Scientist: The target is a YCII-related domain-containing protein from Gryllotalpicola: MSERDERRPFLFLWTSDAGGEPEQPGDPGIHEWLAEGDATGAWQLGDPVAGATEARSVVRRGAEVVVTDGPFPEFKEWFYGFDVVLARNIDEAVDYASKHPLARHGRAYVLPTVALEG

The starting nanobody binder, numbered sequentially, is: QVQLVESGGGLVQAGGSLRLSCAASGRSVKLLPMGWFRQAPGKERESVAAISLIFGSTHYADSVKGRFTISRDNSKNTVYLQMNSLKPEDTAVYYCAASDKLSLTIRENFVYWGQGTQVTVSS

Predicted starting complex, target first:
């Protein structure tokens, strides 16, 4: 079995951050980040997302569905995008996330998935 | 990898308009800041305009502000440069470029380049 078969999915959520910094000399680029994820088989999928004004909030309250257009004031920062990444544990996932340019410019939330079976 | 193909250059009279296109292809091309640079004979290549989808932002060189507009059509992975009120000083080869990093203003971050398209503005 390859090491890839022992990994579990993590969700990376990339957001803006008021404390974000411009890139520094020597920071890895986006293509380097993706190439690493491909070479190790860690990166599964991901895309940028649209700005908050293009988003919808959907809730059901009693018998009604309520849909609200963005932006949403409860979010002080907004999402740039997401990735799904296979890693053995959260430390490995965090190490990979830390190399992405958005980890400096913005913020990464690294969310382990929870297995619902087995 | 990223491939960039420019089109839309040509000869135009001063005061006229021209629209350049850059068709982009490659993995995750929507993530990359993209821009236009130009090089006039005997001069260094200079930034003209850049755009980031992720940040929803643009940057323009002072010499083109108010005359040029950069835009992006993500459905076609195409970046446009609308050039209005053209001047003879705008004569140059225009290059489409894509950055591997996030800043729009750091020339060294632009690592993917098209072959260029000639724009000539006559008096």

Every structure and outcome we discuss is computed, not measured.

The first round changes N to Y at position 109 and Y to G at position 112. Binder N109 hydrogen-bonds to target E23, and binder Y112 grazes target H31. Good or bad for binding?

Colleague: Bad, the prediction says. The variant cannot be placed reliably on the target, and neither edit can be blamed alone. The start remains the incumbent.

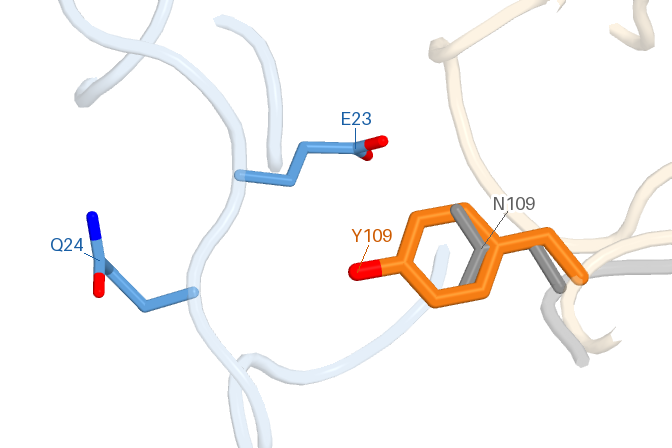
N to Y at position 109 near target E23 and Q24, with the old side chain gray, the new one orange and target residues blue. Each close-up shows one of several predicted models, with close polar atoms joined by dashes; the discussion ignores those that don't recur across predictions.

Scientist: Next come S to G at position 28, which brushes target L34, and N to F at position 109, the partner of target E23. Does the binder hold on any differently?

Colleague: Yes, it is predicted to hold on better, and both edits are kept. G28 still brushes target L34, while F109 trades the hydrogen bond for packing against target E23 and P25. A ring against proline may help, but the edits' contributions aren't separated.

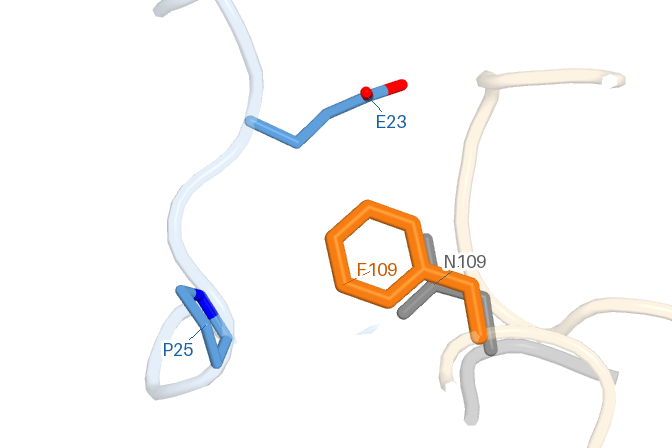
N to F at position 109, with target E23 and P25.

Scientist: Binder K101 lies against target D27 and hydrogen-bonds to its backbone. Would K to Y at position 101 compromise the hold?

Colleague: Yes, severely in the model, so lysine stays. No trustworthy pose emerges. A rigid ring may be unable to follow flexible lysine's path along this acidic target loop.

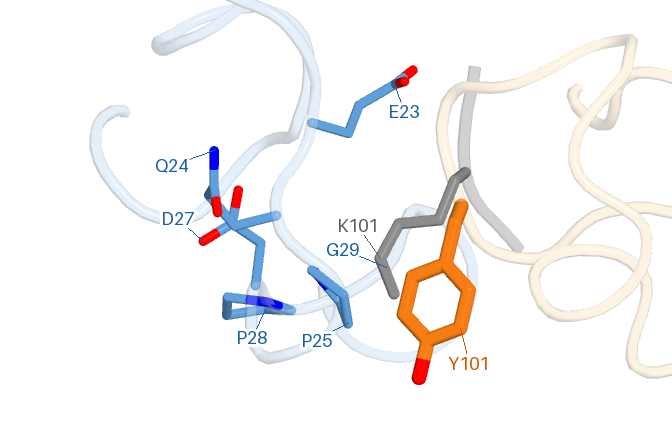
K to Y at position 101, overlaid on the earlier pose near target E23, P25 and D27.

Scientist: Binder D100 touches target G29 and hydrogen-bonds to the backbone of target I30 and H31, though near the negative E32. Is D to Y at position 100 good or bad?

Colleague: Very bad, by prediction, and it is dropped. The binding geometry is unresolved, but tyrosine may be too bulky at the start of this target helix.

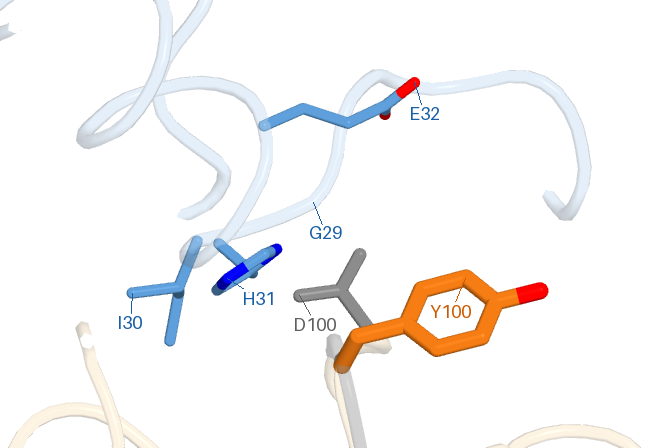
D to Y at position 100, overlaid on the earlier pose beside target G29 through E32.

Scientist: Binder L32 rests on target I30, and binder F109 on target E23 and P25. With L to P at position 32 and F to L at position 109, does the hold change?

Colleague: Yes, the predicted hold drops sharply, with no dependable placement, and neither edit is kept. Proline might distort the first binding loop, CDR1, though losing the ring could also contribute.

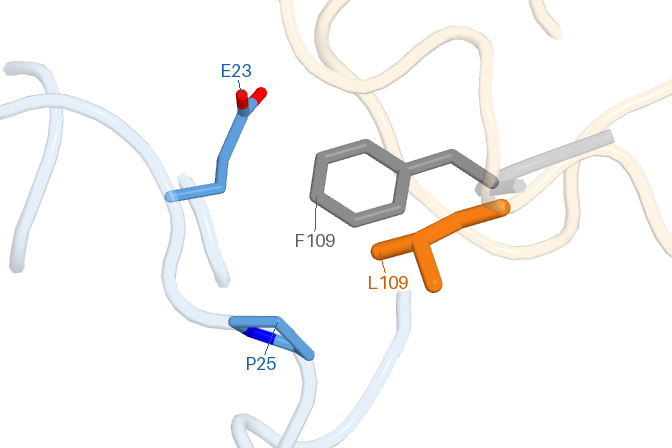
F to L at position 109, overlaid on the earlier pose with target E23 and P25.

Scientist: Binder L31, in CDR1, touches target I30 and P48. Would L to W at position 31 compromise the hold?

Colleague: Unlikely; it is expected to tighten, and this becomes the incumbent. W31 reaches target W14, D47, P48, G81 and L102, so its broad ring probably fills a largely nonpolar hollow better than leucine. Binder V2 and R27 also gain contacts with target H31.

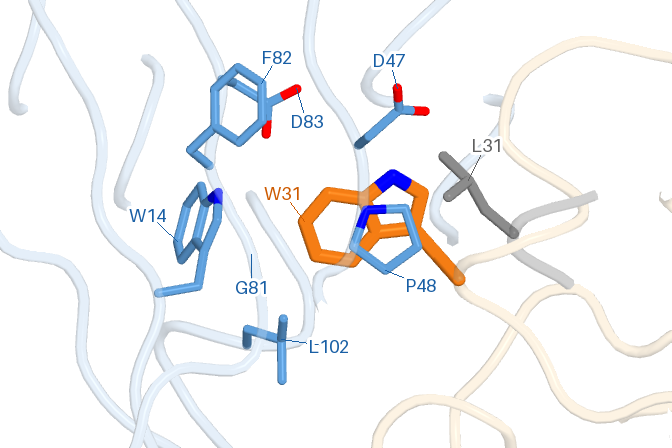
L to W at position 31, among target W14, D47, P48, G81 and L102.

Scientist: Binder D100 now hydrogen-bonds to target I30's backbone and to both backbone and side chain of target H31. Good or bad: D to T at position 100?

Colleague: Bad, as modelled, so aspartate stays. Threonine keeps the backbone bond to target I30 but only packs against H31, which also loses its contacts with binder V2 and R27. The short, branched side chain may fit this helix end awkwardly.

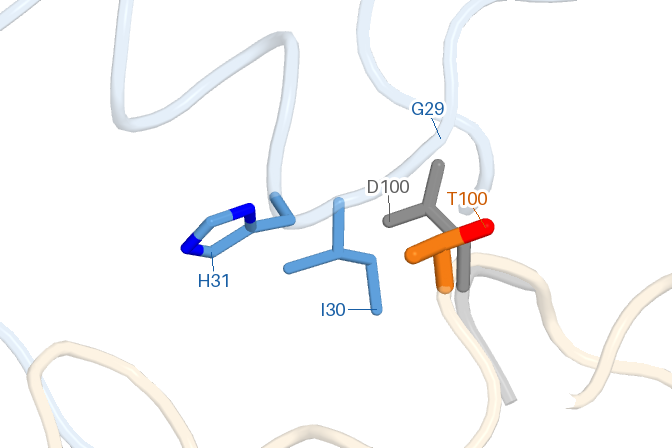
D to T at position 100, with target G29, I30 and H31.

Scientist: Binder R27 forms a salt bridge with target D38, lies against L34 and W43, and bonds through its backbone to H31. Does R to Y at position 27 alter the hold?

Colleague: Not really; the prediction is much as before, and the incumbent stands. Tyrosine lies against target L34, D38 and W43, so packing may compensate for the lost polar bonds.

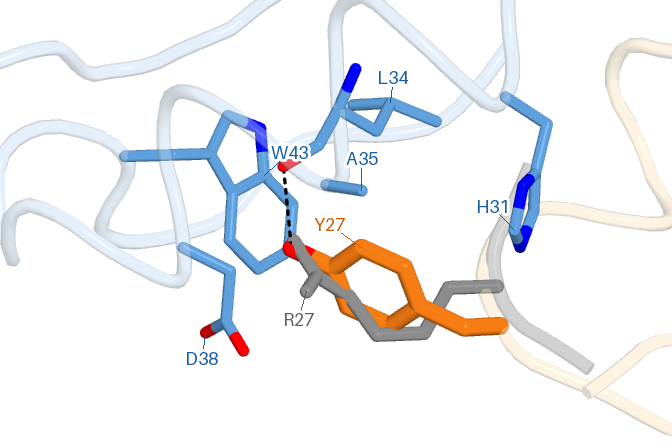
R to Y at position 27, with target H31, L34, D38 and W43.

Scientist: Binder S99, in the CDR3 loop, has no consistent target contact. Would S to G at position 99 compromise the hold?

Colleague: Yes, a large loss is predicted, with no reliable pose, so serine stays. Contacts don't explain this; glycine might loosen the loop that presents the neighboring residues.

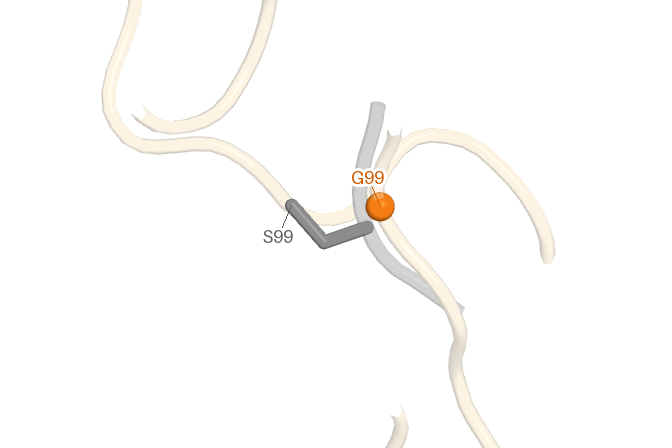
S to G at position 99, overlaid on the earlier pose.

Scientist: Binder W31 sits among target W14, P48 and L102, and binder Y112 now touches and hydrogen-bonds to target H31. Good or bad: W to I at position 31 with Y to H at position 112?

Colleague: Bad, by prediction, and both are discarded. I31 reaches only target I30 and P48, while H112 makes no lasting contact. Either loss could be responsible.

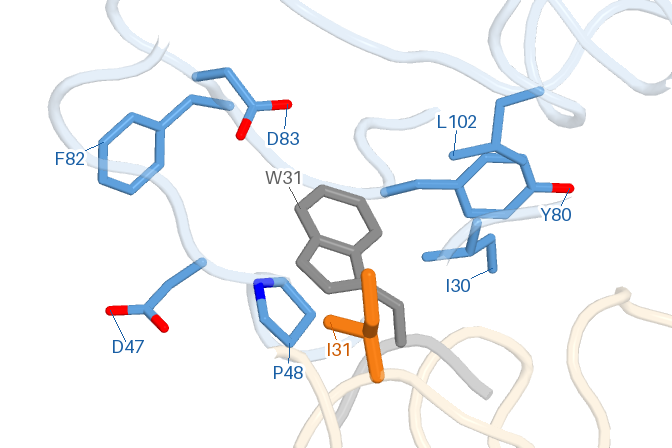
W to I at position 31, with target I30, D47, P48 and L102.

Scientist: Binder K30 pairs with target D47's charge and touches P48; binder I54 meets target Y80 and L102. With K to S at position 30 and I to V at position 54, is the hold different?

Colleague: Not really, in the model, so the incumbent stays. Serine hydrogen-bonds to target D47 and still touches P48, while valine retains target Y80. These smaller substitutes apparently preserve enough contact.

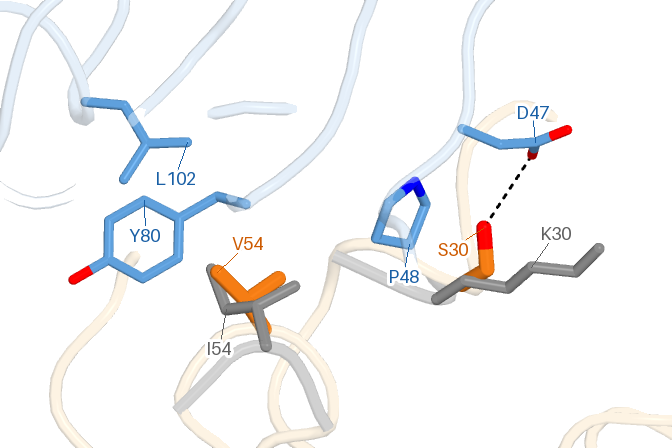
K to S at position 30 and I to V at position 54, with target D47, P48, Y80 and L102.

Scientist: Would D to L at position 100 compromise the hold, given aspartate's bonds to target I30 and H31?

Colleague: Unlikely; the computed hold is about the same, and the incumbent remains. Leucine merely skims target H31, so contacts don't explain why it fares better than threonine. Perhaps shedding a charge that is costly to bury offsets the lost bonds.

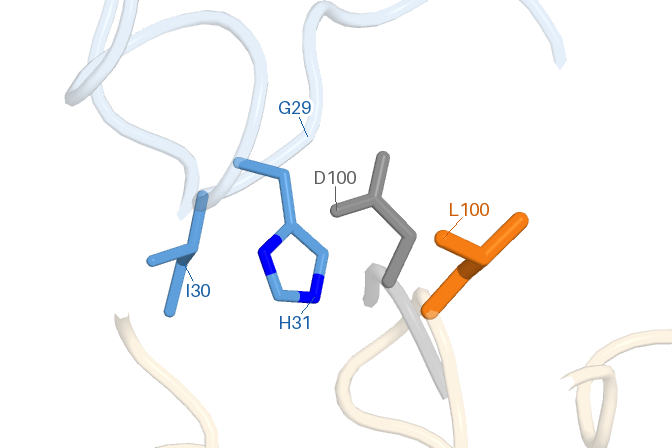
D to L at position 100, with target G29, I30 and H31.

Scientist: Take W to L at position 31, beside target W14 and P48, with P to A at position 33, which has no stable target contact. Good or bad?

Colleague: Very bad, the prediction says, and neither is kept. No credible pose emerges. The smaller side chain may lose packing while removing proline relaxes CDR1.

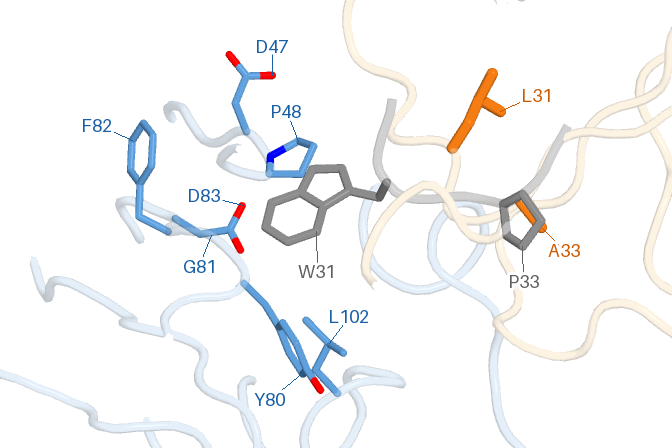
W to L at position 31 and P to A at position 33, overlaid on the earlier pose near target D47, P48 and Y80.

Scientist: Binder F55, in CDR2, leans on target Y80 and H105. If we swap in F to L at position 55, does it hold differently?

Colleague: Not really; predicted binding is similar, and phenylalanine stays. Leucine touches the same residues, suggesting that nonpolar bulk suffices without a ring.

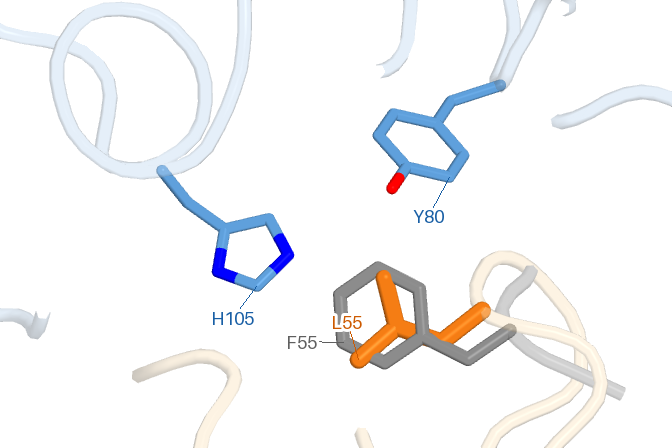
F to L at position 55, with target Y80 and H105.

Scientist: Would repeating F to L at position 55, with F to G at position 109, compromise the hold? Binder F109 currently touches target E23.

Colleague: Unlikely; the modelled hold stays level, so the incumbent stands. L55 keeps target Y80 and H105, while G109 loses contact. The ring at 109 seems dispensable in this setting.

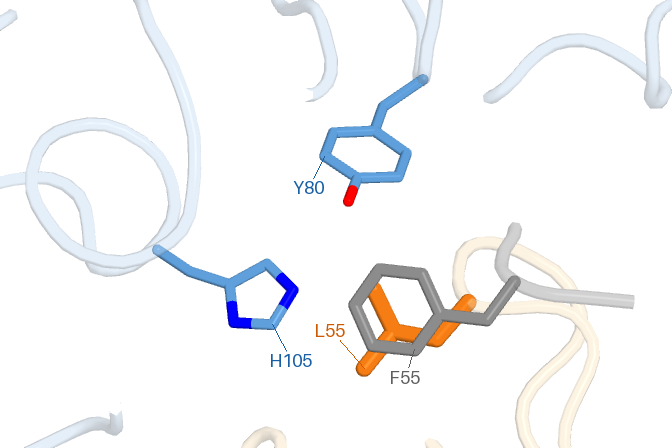
F to L at position 55, beside target Y80 and H105.

Scientist: Binder S103 makes a backbone hydrogen bond to target E23. Good or bad: S to W at position 103?

Colleague: Very bad, as computed, so serine stays. The variant has no convincing placement; tryptophan may crowd the target loop that the binder's backbone approaches here.

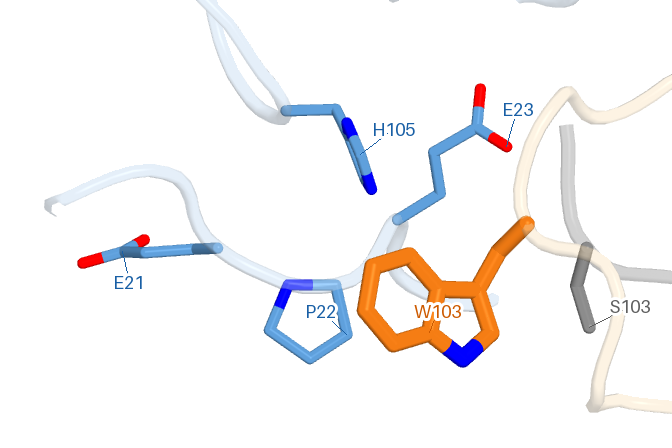
S to W at position 103, with target E21, P22, E23 and H105.

Scientist: Binder R27 still has its salt bridge to target D38, beside L34 and W43. Does R to L at position 27 change the hold?

Colleague: Yes, it is predicted to hold better, making a new incumbent. Leucine nestles against target L34, D38 and W43 and, unlike tyrosine, keeps the backbone bond to H31. A compact nonpolar side chain seems to suit this patch.

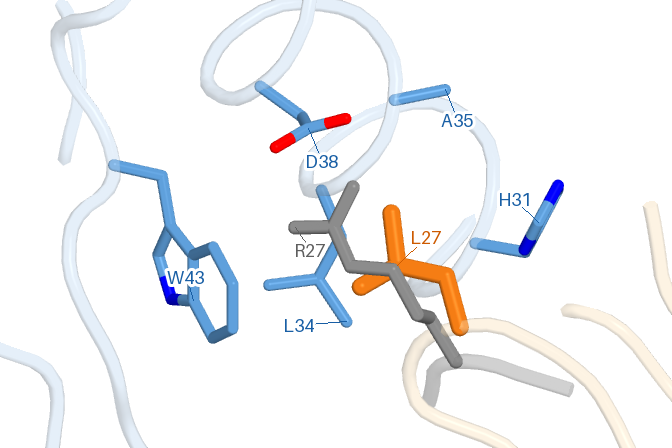
R to L at position 27, with target H31, L34, D38 and W43.

Scientist: Binder W31 now contacts target W14, I30, D47, P48, Y80, G81 and L102. Would W to L at position 31, alone, compromise the hold?

Colleague: Yes, the predicted hold weakens, so tryptophan stays. Leucine retains only target I30 and P48, supporting a need for breadth. The larger loss when binder P33 also changes hints that proline matters too, although those designs also differ at position 27.

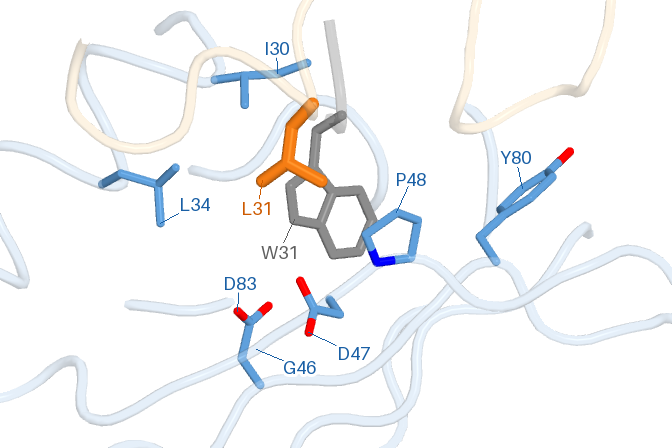
W to L at position 31, with target I30, D47, P48 and Y80.

Scientist: Which design is best overall?

Colleague: The incumbent carrying L27, G28, W31 and F109. It is predicted to be far better than the start, with moderate confidence in its interface: QVQLVESGGGLVQAGGSLRLSCAASGLGVKWLPMGWFRQAPGKERESVAAISLIFGSTHYADSVKGRFTISRDNSKNTVYLQMNSLKPEDTAVYYCAASDKLSLTIREFFVYWGQGTQVTVSS

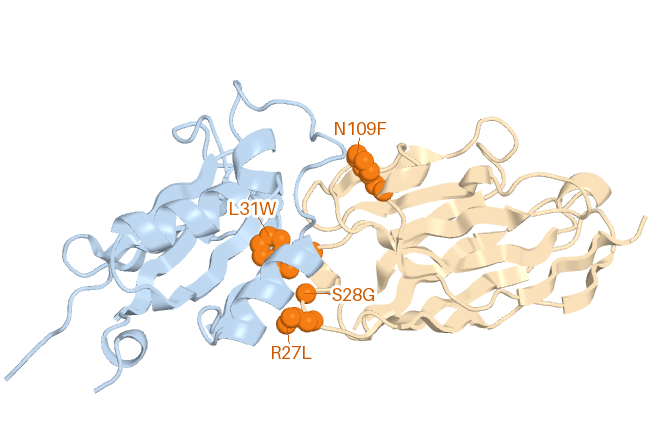
The final complex, target pale blue and binder pale orange, with side chains that differ from the start as orange spheres.

Scientist: What does this target want from a binder?

Colleague: The predictions favor broad tryptophan at binder position 31, among target W14, P48 and L102, and compact, nonpolar leucine at 27, against target L34 and W43. They favor keeping binder K101 and small S103 along the target's E23 to D27 loop. Aspartate or leucine serves at binder position 100, and phenylalanine or leucine at 55, while neither CDR1 salt bridge appears essential.

They disfavor the bulky aromatics tried at binder positions 100, 101 and 103, threonine at 100 and glycine at 99. Less certainly, because those edits come paired with others, they favor leaving binder L32, P33 and Y112 alone.